# Antibody edits at the surface of ribonuclease VapC

## The starting design

The starting design is an antibody Fv modelled against ribonuclease VapC from Hyphomicrobiales. Every structure and binding effect described here is computed, and none is measured. Residues are numbered sequentially along each chain, without an antibody numbering scheme.

Target: MTVVDASVAIKWFVEEPNSDAAREVLLTGGFLSAPMHVMAEVARGLLRRRRAGDLSSEDAKTVLARLPAMVALAPMQDPAPLAFDIADRAHVTIYDAFYVALADRQDDVLITADRRLCEGIAATPWEGRIQHLLERASPRGSIQDK

Starting Fv: VH: QVQLVQSGAEVKKPGSSVKVSCKASGGTFKNLLISWVRQAPGQGLEWMGWILPSYGTANYAQKFQGRVIITADESSNTAYMELNSLKSEDTAVYYCAKYRFESRGGVIIDYDFALDIWGQGTMVTVSS VL: DIVLTQTPLSLPVSLGDQASISCRSSQSLVENNGLTYLHWYLQKPGQSPKLLIYKVSDRASGVPDRFSGSGSGTDFTLKISRVEAEDLGVYFCSQSIRSARTTFGAGTKLELK

Co-folded model of the target and the binder:
């Protein structure tokens, strides 16, 4: 299963730069997964938008209720040892390392909109486990001639 | 609100191609997801594929893979479906339709993917 | 791909009758959130299909309350409590999952006896 993080998932619900690319991941990615803490990270982003006056509390709660239908939530205990090793060896937080660890365990990739996370994983053994949202390879090649 | 208006009926020879247009009006083309569905005379509905016009990505039903090309031109708010190597069994009415996204206050709160707005249909007749 | 089997294929009725149409899926349509993305369309003669019911039981805008949808897992039903002349046509069930790939049942023709 392809892994997504909160930087991608929030773009499905709240119109932001590159929301179109995030929707394409949703529509073509098959089954998507994320570690359980993605719920807290999306909630933090929604709360920020709520406090800025950009959405209602009820709409934020509706989004949180819908997210598990879009993304399979993985238990944190299985990827945790690998996440620790990644965070110990790379310039990333332990929270971000869980996404990379899950992708590695699933023999798949993390798609993220966070360039600093991509940079932190570059030049590590896990560089092949992460793709930026705008730089990911198409699973079918070119569908439309430009 | 949004309306989908399709190009007119076509008569084609076997082995040729057809390109049907679907123009969105009365709303924004951004964030639309457009489906193509066909119906042979007296038959049921058959999904052909979809396109996300703002990104240009299309997805096809296995039956049509390699024969259908779905494209969009965001500047003209128009999606296209091209079916190649036409056979008599491709005689059908071709519909475009949009998928439903539930929005509230500029936030999308559900992706239910029901087809809530349909074009009027385009009859394509393939005869020798 | 998911296969939807509709029964009956033809349903003769008299006006005022109750009607019931079945849709059976080759696999469960229940998503992780407990929601089920099964939809019903009505196509009247000479017209495009129109959305009738979405997510099993939610009526589209302007759909009368004599239409109801129910079901779970693999078995779904559309009921019309009192058939009116405007209800005649072909009913299709459809599924869509988060990938937007759509499957239709073969249709059920609701027609006068």
């Amino acid at each position: 299963m392809t892994v997504v993080d909160a930087s991608v998932a929030i773009k499905w619900f709240v119109e932001e730069p590159n929301s179109d690319a995030a929707r394409e991941v949703l529509l073509t990615g098959g089954f998507l997964s994320a570690p359980m803490h993605v719920m807290a990270e999306v909630a933090r982003g929604l709360l920020r938008r709520r406090r800025a006056g950009d959405l209602s509390s009820e709409d934020a709660k509706t989004v949180l209720a819908r997210l598990p239908a879009m993304v399979a939530l993985a238990p944190m205990q299985d990827p945790a040892p690998l996440a620790f090793d990644i965070a110990d060896r790379a310039h990333v937080t332990i929270y971000d390392a869980f996404y990379v660890a899950l992708a590695d365990r699933q023999d798949d990739v993390l798609i993220t909109a966070d360039r600093r996370l991509c940079e932190g994983i570059a030049a590590t053994p896990w560089e092949g486990r992460i793709q930026h949202l705008l730089e990911r390879a198409s699973p079918r090649g070119s569908i439309q001639d430009k | 609100q949004v309306q989908l208006v399709q190009s007119g009926a076509e008569v084609k020879k076997p082995g040729s191609s057809v390109k049907v247009s679907c123009k969105a009006s009365g709303g924004t083309f951004k964030n639309l997801l457009i489906s193509w569905v066909r119906q042979a005379p007296g038959q049921g509905l058959e999904w052909m594929g979809w396109i996300l016009p703002s990104y240009g990505t299309a997805n096809y039903a296995q039956k049509f893979q390699g024969r259908v090309i779905i494209t969009a031109d965001e500047s003209s708010n128009t999606a296209y479906m091209e079916l190649n190597s036409l056979k008599s069994e491709d005689t059908a009415v071709y519909y475009c339709a949009k998928y439903r996204f539930e929005s509230r206050g500029g936030v999308i709160i559900d992706y239910d993917f029901a087809l809530d707005i349909w074009g009027q249909g385009t009859m394509v007749t393939v005869s020798s | 791909d998911i296969v939807l089997t509709q029964t009956p294929l033809s349903l003769p009725v008299s006006l005022g009758d109750q009607a019931s149409i079945s849709c059976r899926s080759s696999q469960s349509l229940v998503e992780n959130n407990g929601l089920t993305y099964l939809h019903w369309y009505l196509q009247k003669p000479g017209q495009s299909p129109k959305l009738l019911i979405y997510k099993v039981s939610d009526r589209a805008s302007g759909v009368p309350d004599r239409f109801s949808g129910s079901g779970s897992g693999t078995d779904f039903t559309l009921k019309i409590s009192r058939v009116e002349a405007e209800d005649l046509g072909v009913y299709f069930c459809s599924q869509s999952i988060r990938s937007a790939r759509t499957t239709f049942g073969a249709g059920t023709k609701l027609e006068l006896k």

The heavy chain makes most of the contacts. In its CDR-H2, Trp50, Leu52, Tyr55 and Thr57 cover the target helix from Asp20 to Thr28. In CDR-H3, Tyr111 lies among target Trp12, Arg23, Leu26 and Met70, while Arg104 and Asp110 form salt bridges with target Asp59 and Arg66. Light-chain Asn33 and Arg98 meet target Ala69 and Phe31, respectively.

Each step makes one edit to the running best and is judged against it.

## Step 1: light-chain N33V

With N33V in CDR-L1, predicted affinity increases. Asparagine rests against target Ala69, whereas valine reaches both Ala69 and Pro68, a nonpolar patch that plausibly suits it better than an amide. Heavy-chain Tyr111 also gains a hydrogen bond to target Arg23. The edit is carried forward.

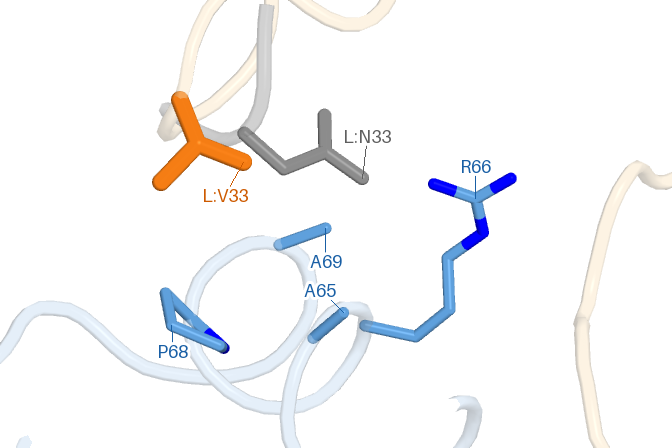
Light-chain N33V near target Pro68 and Ala69, with the old side chain gray, the new one orange and target residues blue. The close-ups each come from a single predicted structure, whose polar contacts are dashed; the discussion ignores those that don't recur across predictions.

## Step 2: heavy-chain G105F

G105F in CDR-H3 underperforms in silico and is dropped. Like glycine, phenylalanine only grazes target Asp54, and heavy-chain Tyr111 loses its hydrogen bond to target Arg23. The ring may disturb the loop without finding a surface to cover.

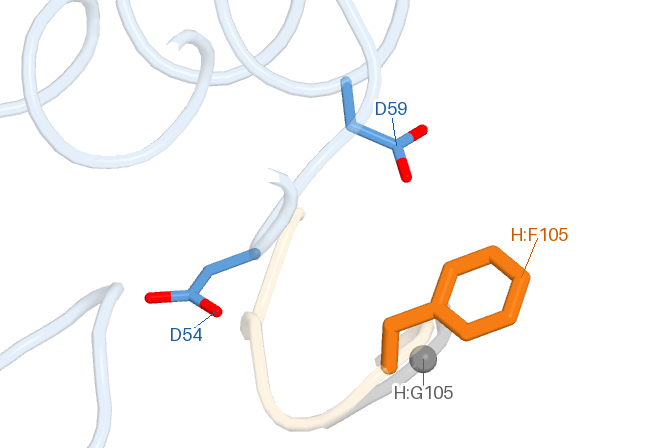
Heavy-chain G105F with target Asp54 and Asp59.

## Step 3: heavy-chain R104K

R104K in CDR-H3 leaves predicted affinity essentially unchanged. Lysine preserves both the packing and the salt bridge with target Asp59, suggesting that either long, positive side chain serves. Arginine stays.

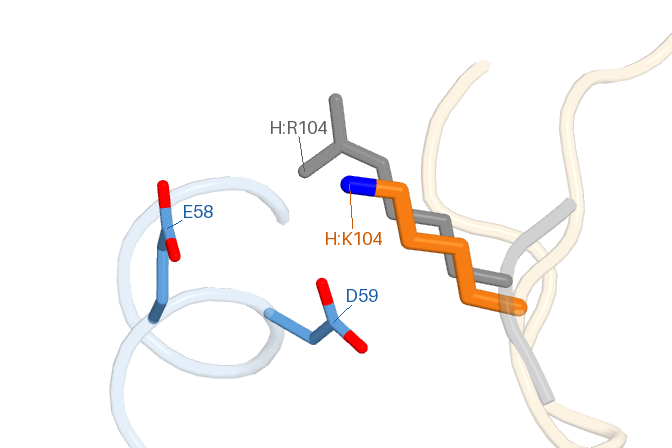
Heavy-chain R104K with target Glu58 and Asp59.

## Step 4: heavy-chain T57Y

T57Y in CDR-H2 is computed to be roughly neutral and is not kept. Threonine contacts target Glu24; tyrosine adds Thr28 and the target's C-terminal tail, including a hydrogen bond to the Pro139 backbone. Neighboring heavy-chain residues also hydrogen-bond to the tail.

However, heavy-chain Arg104 and Ile109 lose packing against target Asp59, and light-chain Arg98 leaves target Phe31. These losses may cancel the gains, and holding a possibly flexible tail may be worth little.

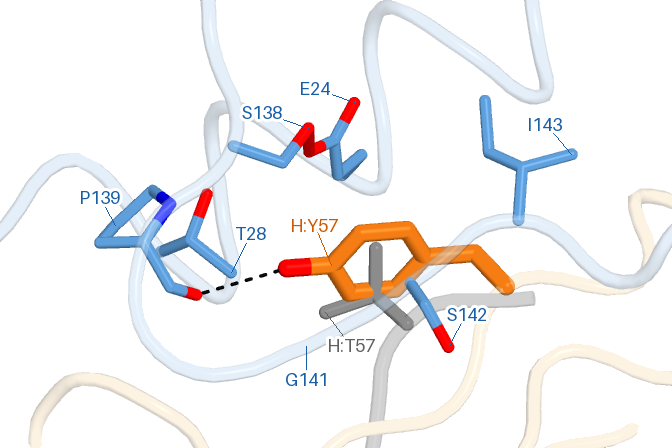
Heavy-chain T57Y with target Glu24, Thr28 and tail residues including Pro139.

## Step 5: heavy-chain Y111F

The design with Y111F in CDR-H3 is expected to be a weaker binder. Tyrosine hydrogen-bonds to the target's Trp12 backbone and to Arg23. Phenylalanine still fits against target Trp12, Phe13, Leu26 and Met70, but loses both bonds and its contact with Arg23. Since only the hydroxyl is removed, its bonds probably account for the difference. Tyrosine is retained.

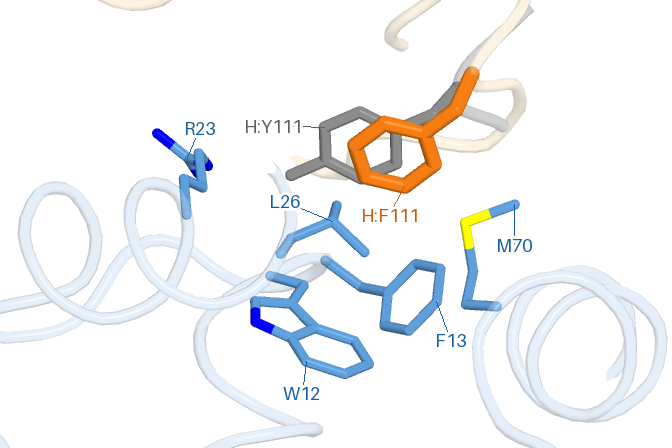
Heavy-chain Y111F among target Trp12, Phe13, Arg23, Leu26 and Met70.

## Step 6: heavy-chain N31Y

Predicted affinity decreases sharply with N31Y in CDR-H1, and the edit is discarded. Asn31 hydrogen-bonds to target Arg23 in the starting design but merely brushes target Glu15 in the running best. With tyrosine, the complex cannot be modelled reliably. So light a contact does not explain the drop, though the ring may lack room.

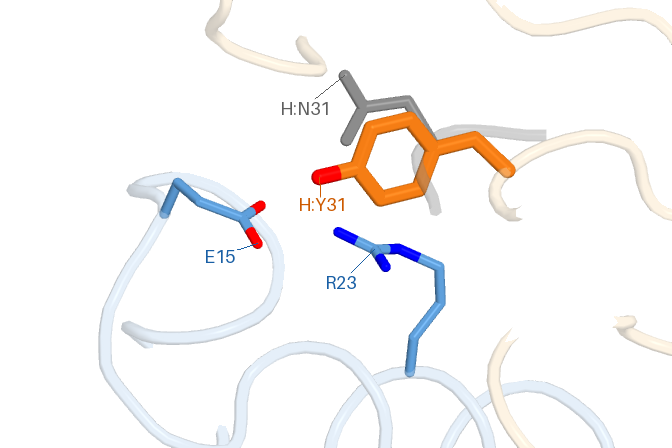
Heavy-chain N31Y with target Glu15 and Arg23.

## Step 7: heavy-chain G56Y

G56Y in CDR-H2 is computed to be unfavorable, so glycine stays. Neither residue holds a consistent target contact. Heavy-chain Thr57 gains a hydrogen bond to target Glu24, but heavy-chain Leu52 loses its packing against target Arg23, and Tyr111 its hydrogen bond to the same residue. Replacing a flexible glycine may shift the loop.

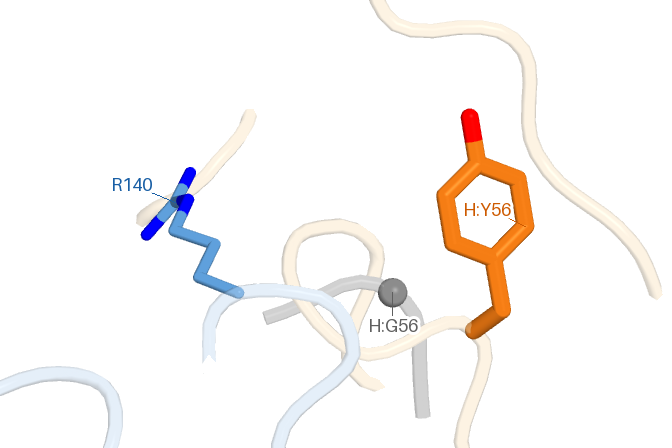
Heavy-chain G56Y with target Arg140.

## Step 8: heavy-chain Y111H

Y111H underperforms in silico by a wide margin and is set aside. Tyrosine fills a largely hydrophobic pocket and makes two hydrogen bonds, while histidine yields no dependable binding arrangement. Shorter and more polar, it probably supplies neither the packing that phenylalanine preserves nor the reach of the hydroxyl.

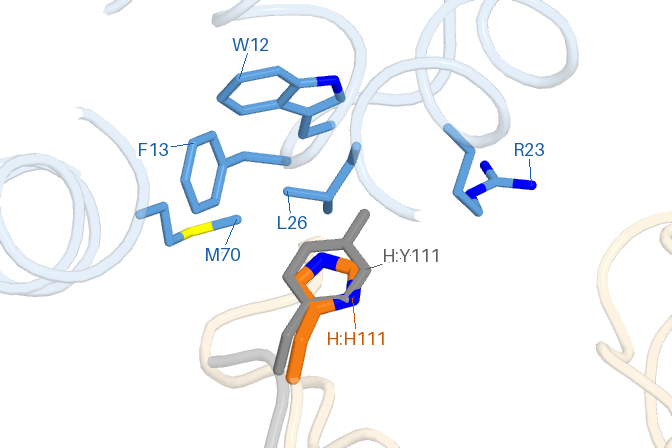
Heavy-chain Y111H among target Trp12, Phe13, Arg23, Leu26 and Met70.

## Step 9: heavy-chain L52S

L52S in CDR-H2 is expected to give a much weaker binder. Leucine lies against target Arg23 and Glu24; with serine, the antibody's placement becomes uncertain. Charged residues have nonpolar stems, and leucine likely covers these in a way that small, polar serine cannot. Leucine remains.

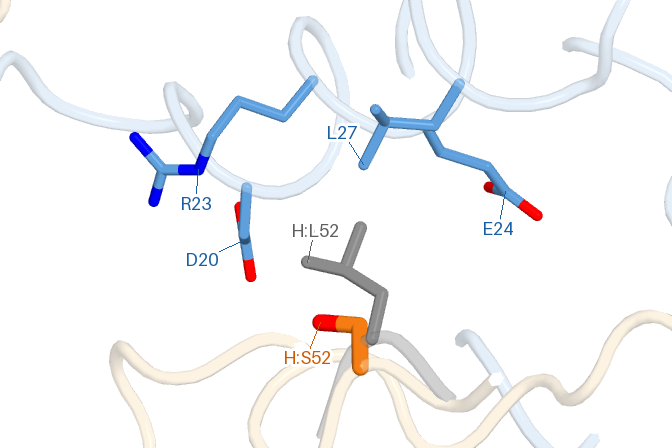
Heavy-chain L52S with target Asp20, Arg23, Glu24 and Leu27.

## Step 10: heavy-chain G106K

G106K in CDR-H3 outperforms the running best in silico and is carried forward. Both glycine and lysine make only marginal contact with target Phe13 and Glu15, so the contacts do not explain the gain. Longer-range attraction to Glu15 is possible, but no salt bridge appears.

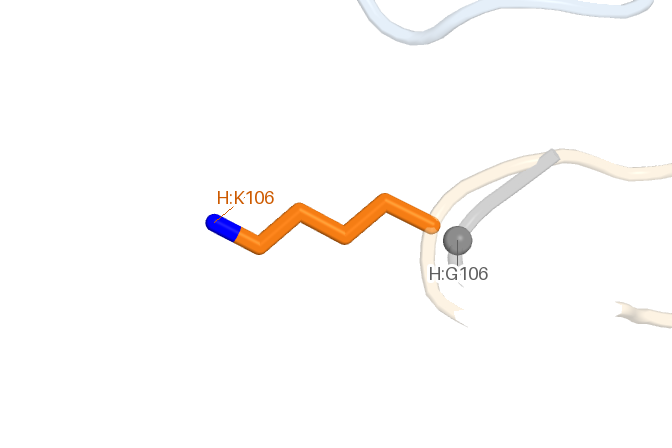
Heavy-chain G106K, with no target residue near enough to be drawn.

## Step 11: heavy-chain Y55R

With Y55R in CDR-H2, predicted affinity increases substantially. Arginine keeps tyrosine's contacts with target Asp20, Ala21 and Glu24 and adds a salt bridge to Glu24. A long, positive side chain appears well matched to this acidic helix face.

Heavy-chain Thr57 also gains a hydrogen bond to target Glu24, and heavy-chain Phe101 comes against target Arg23 as Leu52 leaves it. The edit joins the running best.

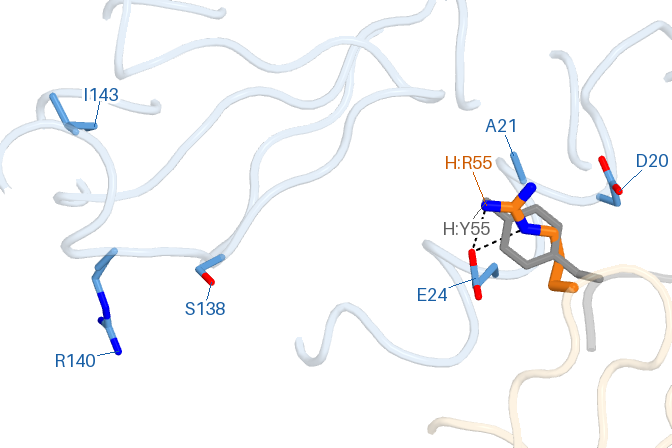
Heavy-chain Y55R with target Asp20, Ala21 and Glu24.

## Step 12: heavy-chain T28S

T28S in CDR-H1 makes little difference to predicted affinity. Neither residue engages the target consistently, so the lost methyl group probably has no interface role. Threonine stays.

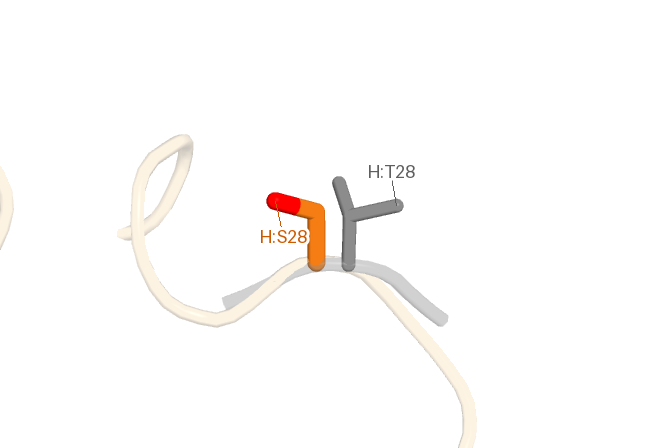
Heavy-chain T28S, with no target residue within drawing range.

## Step 13: heavy-chain S103Y

S103Y in CDR-H3 performs about level in silico and is not adopted. Tyrosine, like serine, finds no lasting partner on the target. Heavy-chain Leu52 regains contact with target Arg23, to no evident benefit.

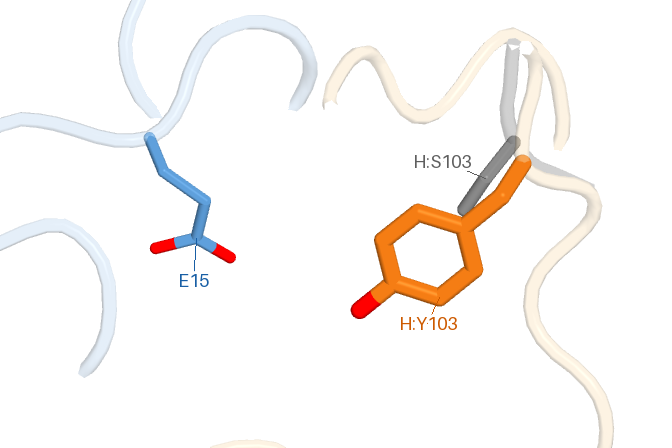
Heavy-chain S103Y with target Glu15.

## Step 14: light-chain V33Y

Predicted affinity holds about steady with V33Y in CDR-L1. Valine contacts target Pro68 and Ala69, tyrosine only Pro68, and light-chain Arg98 loses target Phe31. A ring against proline may compensate, suggesting that nonpolar surface matters more here than exact shape. Valine is kept.

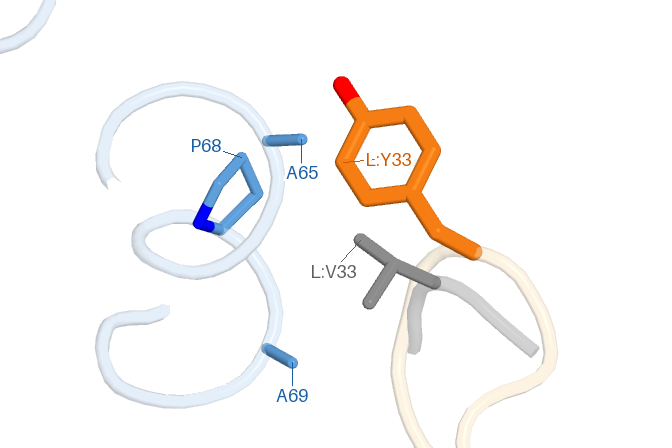
Light-chain V33Y with target Ala65, Pro68 and Ala69.

## The final design

The best design combines light-chain N33V with heavy-chain G106K and Y55R. It is expected to be a much stronger binder than the start, and its interface is modelled with confidence.

Final Fv: VH: QVQLVQSGAEVKKPGSSVKVSCKASGGTFKNLLISWVRQAPGQGLEWMGWILPSRGTANYAQKFQGRVIITADESSNTAYMELNSLKSEDTAVYYCAKYRFESRGKVIIDYDFALDIWGQGTMVTVSS VL: DIVLTQTPLSLPVSLGDQASISCRSSQSLVENVGLTYLHWYLQKPGQSPKLLIYKVSDRASGVPDRFSGSGSGTDFTLKISRVEAEDLGVYFCSQSIRSARTTFGAGTKLELK

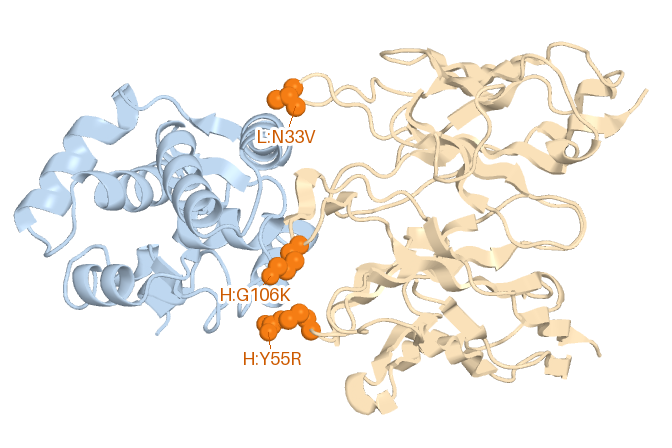
The final complex, with the target pale blue, the binder pale orange and side chains that differ from the start as orange spheres.

## What this target wants from a binder

The predictions favor tyrosine at heavy-chain 111, with its ring among target Trp12, Leu26 and Met70 and hydrogen bonds to the Trp12 backbone and Arg23. Along the target's Asp20 to Glu24 face, they favor arginine at heavy-chain 55 and leucine's nonpolar bulk at 52. Arginine or lysine at heavy-chain 104 suits target Asp59, and lysine at 106 is preferred to glycine for unclear reasons. At light-chain 33, valine or tyrosine suits the patch around target Pro68.

Heavy-chain Leu33, Trp50 and Phe113 around target Leu27, and the salt bridge from heavy-chain Asp110 to target Arg66, persist in the final model but are untested by edits.

The predictions argue against phenylalanine or histidine at heavy-chain 111, serine at 52, and the aromatic replacements tried at 31, 56 and 105. Reaching for the target's tail brings no net computed gain.